# Fitting a nanobody to the strands and loops of TrmO

The surface this nanobody covers is a set of strands and their adjoining loops, where a tyrosine and several isoleucines lie among charged side chains. It belongs to TrmO, a tRNA (N6-threonylcarbamoyladenosine(37)-N6)-methyltransferase from the TACK group of archaea.

Target sequence: MSGVYEIRIKPIGVVRRKEVATYSLDILRMKEAYIEIFKDYRDAMYRIEDNKLLWILWYSHLAEHPKNFIIYPRGDKRRGKKGIFSTRSPSRPNNIMLSLVKLIKRIDNILIVKGIDAYDGSPVIDIKPYSNDLDNPEKVMNL

Starting nanobody: EVQLVESGGGLVQAGGSLRLSCVASGINVSDHYMAWYRQPPGNERDWVATILDEFPFYADSVKGRFTVSRDNAKNTLYLQMNSLEPEDTATYYCWDINTDIWGQGTLVTVSS

Co-folded model of the target and the binder:
């Protein structure tokens, strides 16, 4: 029937924090935030607190759509140009961002985390545990 | 040094009300994620209410009856407990999530 021209994704939660958008991303990573998981997905949180580290996939809803796919990283001409897939810029074709976070505590449908650089209101699209078997850089480099 | 001191517990009849206070020192309650937990006799500690920034969240068992709030000028977290039931009997604890510091607890006994 149809090809894979469009993929429909729904958020599963939202990032909440007090810090405003003018804070640097390094500051945001150092401060606590919480993720409110929507009630329809509460069962998917079963035993999530057994994990110390989580991958958070989130949508950079405040980022502008990129005009070009070859850019100066961080706007810095001294770094030379890169294709957008060789950067972690929030301005990218599908606005999908990836953060590895420390799980501080789960309270009901709330995950309190540290290490996310998403702004308040950023939609969360998926959560995965960090897996040493899958995510260890040394294992991957030795494939 | 962070310290949390709860007060306001006591004996109350079913249907009654109590307000618990948690006076903080060493932190500003306005800047922290704070919670109330309770430990019924012979049981584990259960979540009651959390205040994250300006937004309160409640366990289903207390929703509509309990209200968490804070007074930033007094550096105090409150738990207003209305329509108390015997099942609310527990030691109530204040928790500063950011520092992982707990208060000593205050006992609430609800008689039928």
């Amino acid at each position: 029937m149809s090809g894979v021209y469009e993929i429909r994704i729904k958020p599963i939660g939202v990032v909440r924090r007090k810090e405003v958008a003018t804070y640097s991303l390094d500051i945001l990573r150092m401060k606590e935030a919480y993720i409110e998981i929507f009630k329809d997905y509460r069962d998917a949180m079963y035993r999530i607190e057994d994990n110390k580290l989580l991958w958070i996939l989130w949508y950079s809803h405040l980022a502008e759509h990129p005009k070009n796919f070859i850019i100066y990283p961080r706007g810095d001409k001294r770094r030379g140009k890169k294709g957008i897939f060789s950067t972690r810029s929030p301005s990218r074709p599908n606005n999908i961002m990836l953060s590895l976070v420390k799980l501080i505590k789960r309270i009901d449908n709330i995950l309190i985390v540290k290490g996310i650089d998403a702004y308040d209101g950023s939609p969360v699209i998926d959560i995965k545990p960090y897996s040493n078997d899958l995510d260890n850089p040394e294992k991957v480099m030795n494939l | 040094e962070v310290q949390l001191v709860e007060s306001g517990g006591g004996l109350v009849q079913a249907g009654g009300s109590l307000r618990l206070s948690c006076v903080a020192s060493g932190i500003n309650v306005s800047d922290h994620y704070m919670a109330w937990y309770r430990q019924p006799p012979g049981n584990e500690r259960d979540w009651v209410a959390t205040i994250l920034d300006e937004f309160p969240f409640y366990a289903d068992s207390v929703k509509g009856r309990f209200t968490v709030s804070r007074d930033n000028a007094k550096n105090t977290l409150y738990l207003q407990m209305n329509s108390l039931e015997p099942e609310d009997t527990a030691t109530y604890y204040c928790w500063d999530i950011n520092t992982d510091i707990w208060g000593q607890g205050t006992l609430v006994t609800v008689s039928s």

Every structure and outcome here comes from a model, so the effects are plausible predictions that no experiment has checked. Residues are numbered sequentially along each chain, not by an antibody scheme. Each mutant is built on and compared with the reference, the best design up to that point.

## D53F and F55G

In the binder's CDR2, Asp53 rests against target Lys18, while Phe55 only grazes target Tyr34. The double mutant ranks far worse.

The model finds no reliable way to dock it. Losing a negative charge beside the lysine could matter, as could the extra flexibility of glycine, but the two effects cannot be separated.

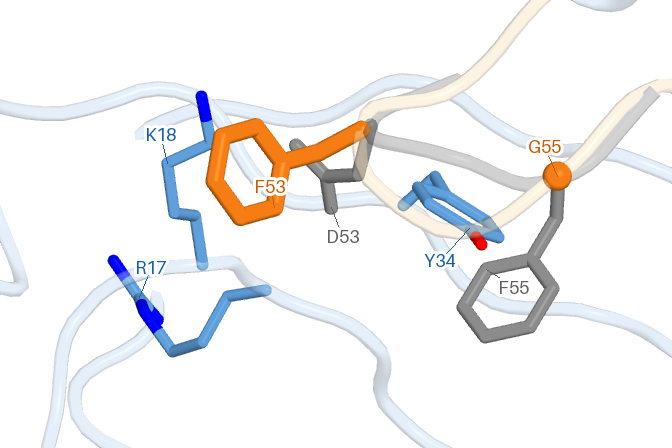
D53F and F55G near target Arg17, Lys18 and Tyr34, with old side chains gray, new ones orange and target residues blue. The close-ups each come from a single predicted structure, whose polar contacts are dashed; some don't hold up in repeat predictions, and the text doesn't count them.

## S30T and L52I

Binder Ser30, in CDR1, makes a backbone hydrogen bond to target Lys18, and Leu52, in CDR2, leans on target Tyr34. Predicted binding is much weaker with this pair.

No trustworthy complex emerges. Both new side chains branch next to the backbone, which may strain the loops, though either could be responsible.

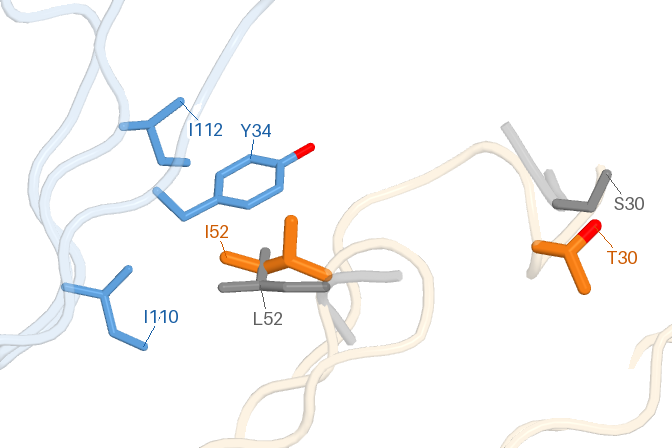
S30T and L52I, shown with target Tyr34, Ile110 and Ile112.

## Y33F

The binder's Tyr33, in CDR1, lies against target Glu32, Ala33, Tyr34 and Ile112. The calculation strongly disfavors phenylalanine here.

The mutant's placement is uncertain, although only a hydroxyl is gone. That group might suit the polar surroundings of Glu32, but the starting contacts show no hydrogen bond to explain the loss.

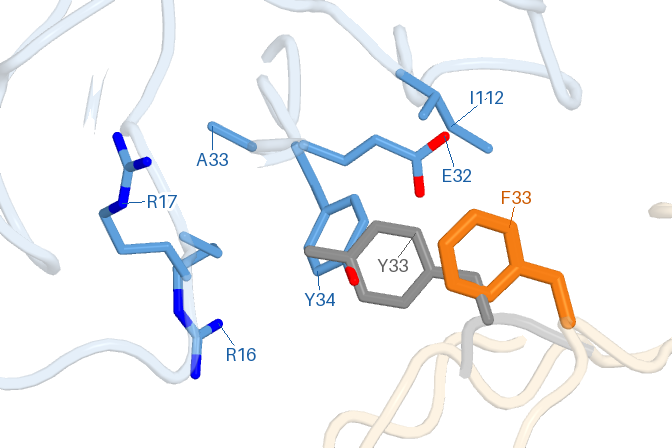
Y33F beside target Glu32, Ala33, Tyr34 and Ile112.

## L52W

This mutation puts tryptophan in place of the binder leucine that touches target Tyr34. It ranks far below the reference.

No convincing pose is found, perhaps because the double ring needs more room than this spot offers.

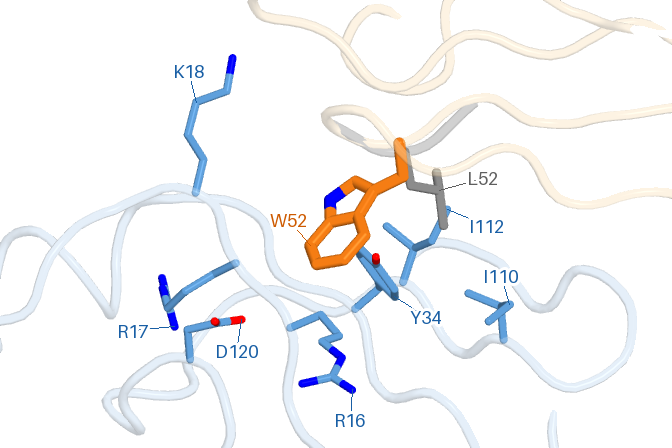
L52W among target Lys18, Tyr34, Ile110 and Ile112.

## I97V

In CDR3, binder Ile97 contacts target Ile112. With valine, one carbon smaller, predicted binding is stronger, and this mutant becomes the reference.

The nanobody shifts, and Val97 meets target Lys105 and Ile107. Binder Tyr33 gains a hydrogen bond to target Glu32. Binder Asp53 gains one to target Tyr34 and forms a salt bridge with target Lys18, which binder Asp31 gives up. The smaller side chain probably helps by letting the whole interface settle differently.

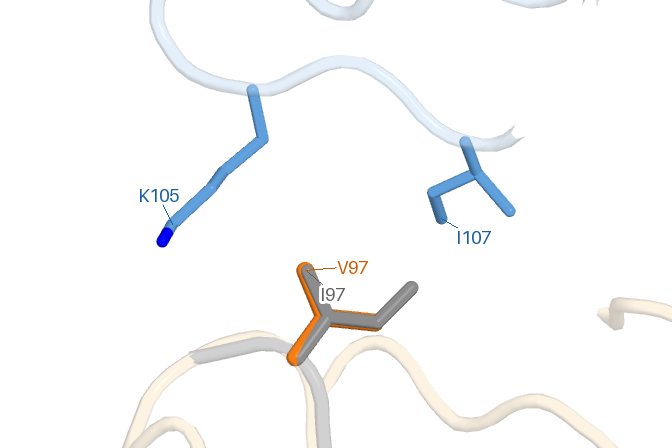
I97V next to target Lys105 and Ile107, with the old binder laid onto the new pose.

## F55Y

In the shifted pose, binder Phe55 sits against target Arg17, Lys18 and Tyr34. Adding a hydroxyl gives a design that ranks worse.

Tyr55 keeps only a glancing contact with Tyr34. The binder loses its Tyr33 hydrogen bond, its Asp53 salt bridge and the contact of Thr50 with target Ile107. Its Asp31 salt bridge returns, as do Phe57 against target Tyr34 and position 97 against target Ile112. The longer, more polar ring seems to nudge the nanobody back toward its starting arrangement.

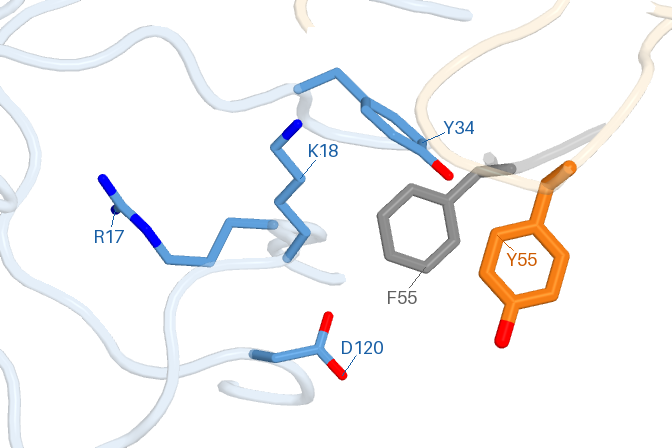
F55Y with target Arg17, Lys18, Tyr34 and Asp120.

## E54G and Y58R

In CDR2, binder Glu54 has no lasting contact with the target, and Tyr58 makes a backbone hydrogen bond to target Lys39. The calculation favors the pair, and both mutations are carried forward.

Neither new residue touches the target steadily. Binder Tyr33 leaves target Tyr34 for Ile104 and Lys105. Binder Lys63 moves away from the like charge of target Lys39, while binder Asp53 comes close to another like charge, target Glu19. The benefit looks indirect and cannot be assigned to either mutation.

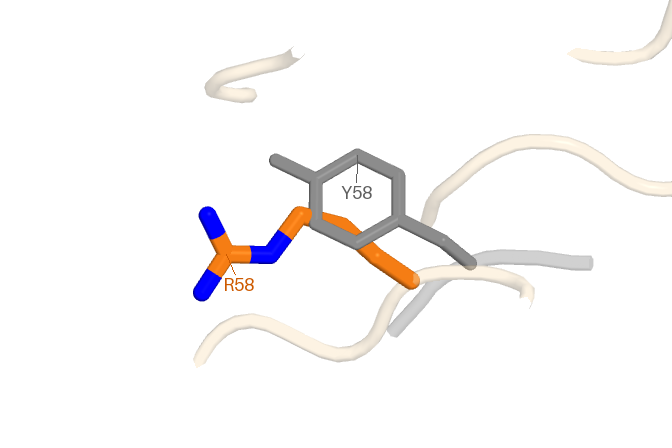
Y58R, with no target residue close enough to be drawn.

## L52Y and D53T

Binder Leu52 now touches target Tyr34 and Ile112. Its neighbor Asp53 rests on target Lys18 and Tyr34, making the salt bridge with the lysine. Changing both leaves predicted binding far weaker.

The model cannot place this mutant with confidence. A bulky ring and a lost charge are both plausible causes.

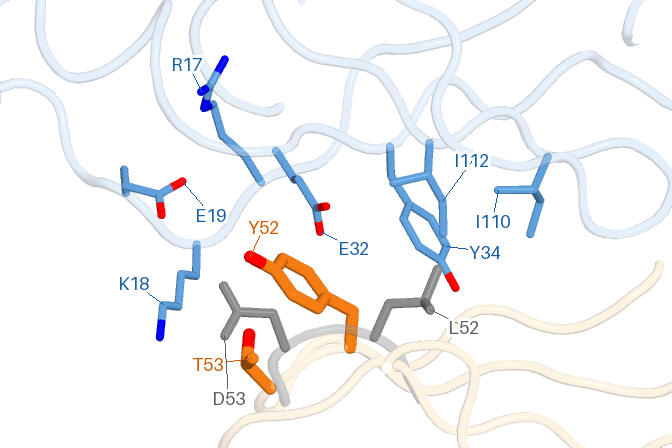
L52Y and D53T near target Lys18, Glu19, Tyr34 and Ile112.

## T50N

Binder Thr50, in CDR2, sits against target Ile107. Asparagine at this position is heavily disfavored by the calculation.

The docking becomes unreliable. Threonine offers the isoleucine a methyl group, whereas a polar amide is probably a poor partner for it.

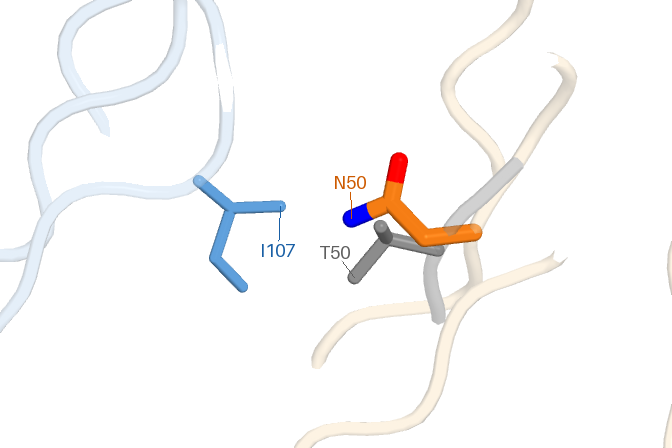
T50N facing target Ile107.

## Y33W and T50F

Binder Tyr33 hydrogen-bonds to target Glu32 and also touches Ile104, Lys105 and Ile112, while Thr50 meets target Ile107. With larger aromatic residues at both positions, the design ranks much worse.

It has no dependable pose. Tryptophan removes the tyrosine hydroxyl and both mutations add bulk, so lost bonding or crowding could be the cause.

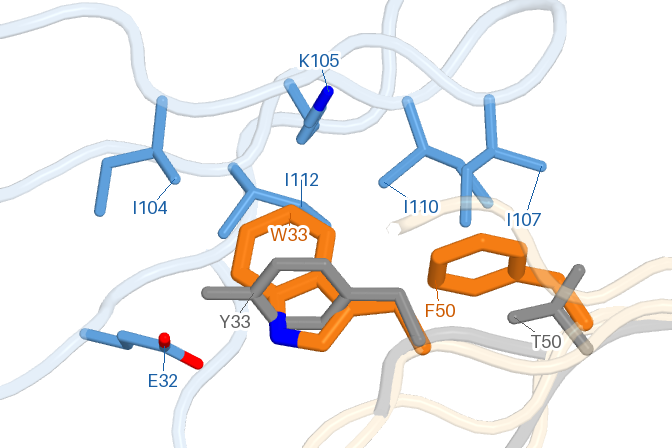
Y33W and T50F among target Glu32, Ile104, Lys105, Ile107 and Ile112.

## L52Y

Here tyrosine replaces binder Leu52, against target Tyr34 and Ile112, while Asp53 stays. Predicted binding is far weaker than for the reference.

The pose is again unresolved, so L52Y is damaging even without D53T. Together with the tryptophan result, this suggests a space shaped for leucine and too tight for a large ring.

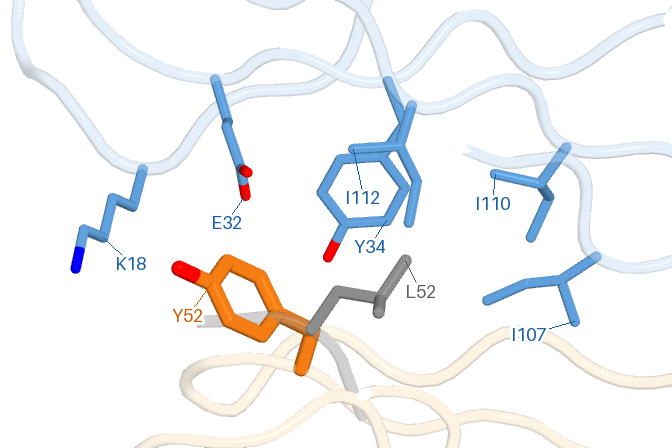
L52Y beside target Tyr34, Ile110 and Ile112.

## D53K

This mutation reverses the charge of binder Asp53, which pairs with target Lys18, touches Tyr34 and lies near Glu19. The mutant falls far down the ranking.

Lys53 merely brushes target Lys18, Glu32 and Tyr34, although binder Leu52 gains a backbone hydrogen bond to Tyr34. Losing the close fit and attraction to Lys18 apparently outweighs any relief from repulsion by Glu19.

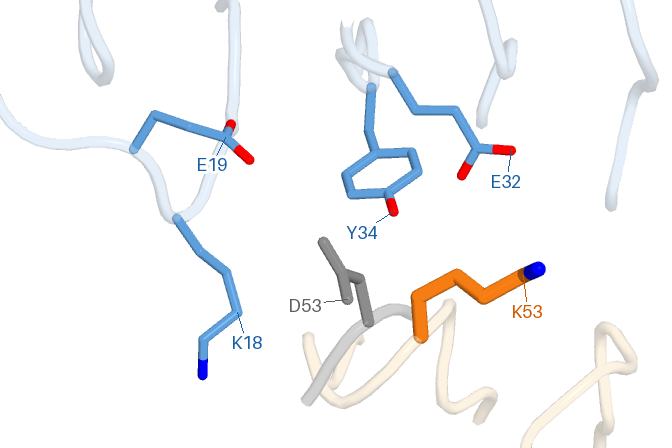
D53K with target Lys18, Glu19, Glu32 and Tyr34.

## A35W

Binder Ala35, at the end of CDR1, makes only faint contact with target Ile107. The calculation disfavors tryptophan by a wide margin.

No clear binding pose remains. A light contact need not mean spare room, and the ring may collide with the target or with the binder's own side chains.

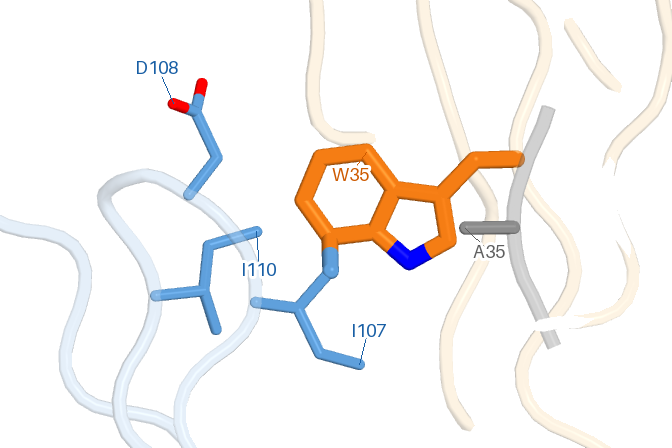
A35W near target Ile107, Asp108 and Ile110.

## F55L

In the current reference, binder Phe55 contacts target Arg16. Leucine ranks better, and the mutation is kept.

Leu55 reaches target Arg17 and Tyr34 as well as Arg16. A compact, nonpolar side chain probably fits among the tyrosine and the carbon-rich parts of the arginines more easily than either aromatic ring tried.

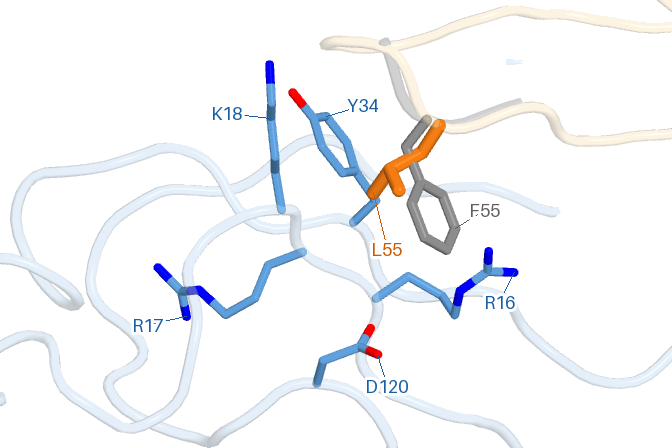
F55L against target Arg16, Arg17 and Tyr34.

## D53W and F57K

Binder Asp53 lies against target Lys18 and Tyr34, close to Glu19. Phe57, also in CDR2, spans target Arg16, Tyr34, Glu36 and Ile110. Predicted binding is much weaker when both are replaced.

The model settles on no credible complex. Tryptophan may crowd position 53, and lysine gives up a broad aromatic contact while bringing positive charge near Arg16. Their shares of the loss are unknown.

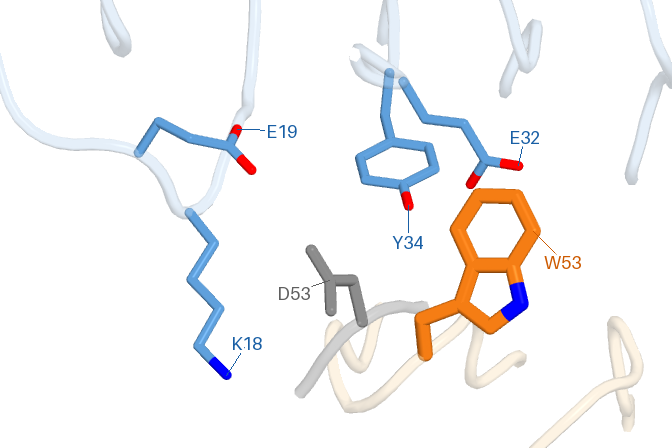
D53W near target Lys18, Glu19, Glu32 and Tyr34.

## The resulting design

The best design overall carries E54G, F55L, Y58R and I97V. It ranks far above the starting nanobody, and the model is confident in its interface.

Final sequence: EVQLVESGGGLVQAGGSLRLSCVASGINVSDHYMAWYRQPPGNERDWVATILDGLPFRADSVKGRFTVSRDNAKNTLYLQMNSLEPEDTATYYCWDVNTDIWGQGTLVTVSS

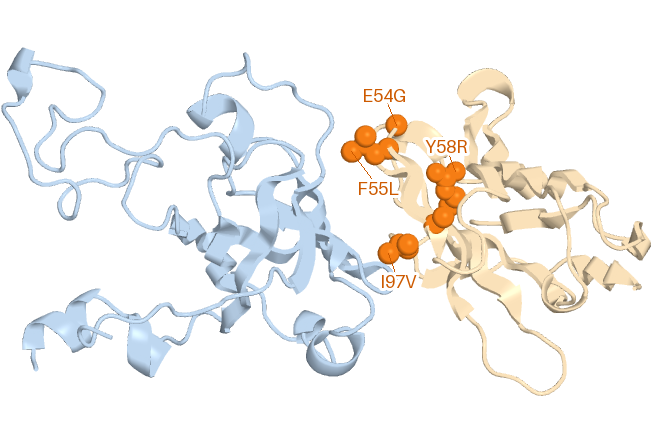
The whole final complex, with the target pale blue, the binder pale orange and side chains that differ from the start as orange spheres.

## What this target wants from a binder

The predictions favor close, mostly nonpolar packing around target Tyr34, supplied by binder Leu52, Leu55 and Phe57. The target's Ile107 is covered by binder Thr50, Val97 and framework Trp47, which also reaches target Asp108 and Ile110. Smaller hydrophobic residues are preferred at two positions: leucine over phenylalanine at 55, and valine over isoleucine at 97. Trp47 is never varied and Phe57 only in a pair, so their roles are inferred mainly from contacts.

Two polar binder residues also appear important. Tyr33 combines ring packing with a hydrogen bond to target Glu32. Asp53 fits against target Lys18 and Tyr34, and every mutant that replaces it ranks far worse, although its salt bridge is not evident in the final model. Gly54 and Arg58 are favored as a pair, apparently without direct contact.

The calculation argues against large rings at binder positions 35 and 52, an amide at 50, a positive charge at 53, removing the hydroxyl at 33 and adding one at 55. On this surface, it favors side chains that fit the available space over added bulk.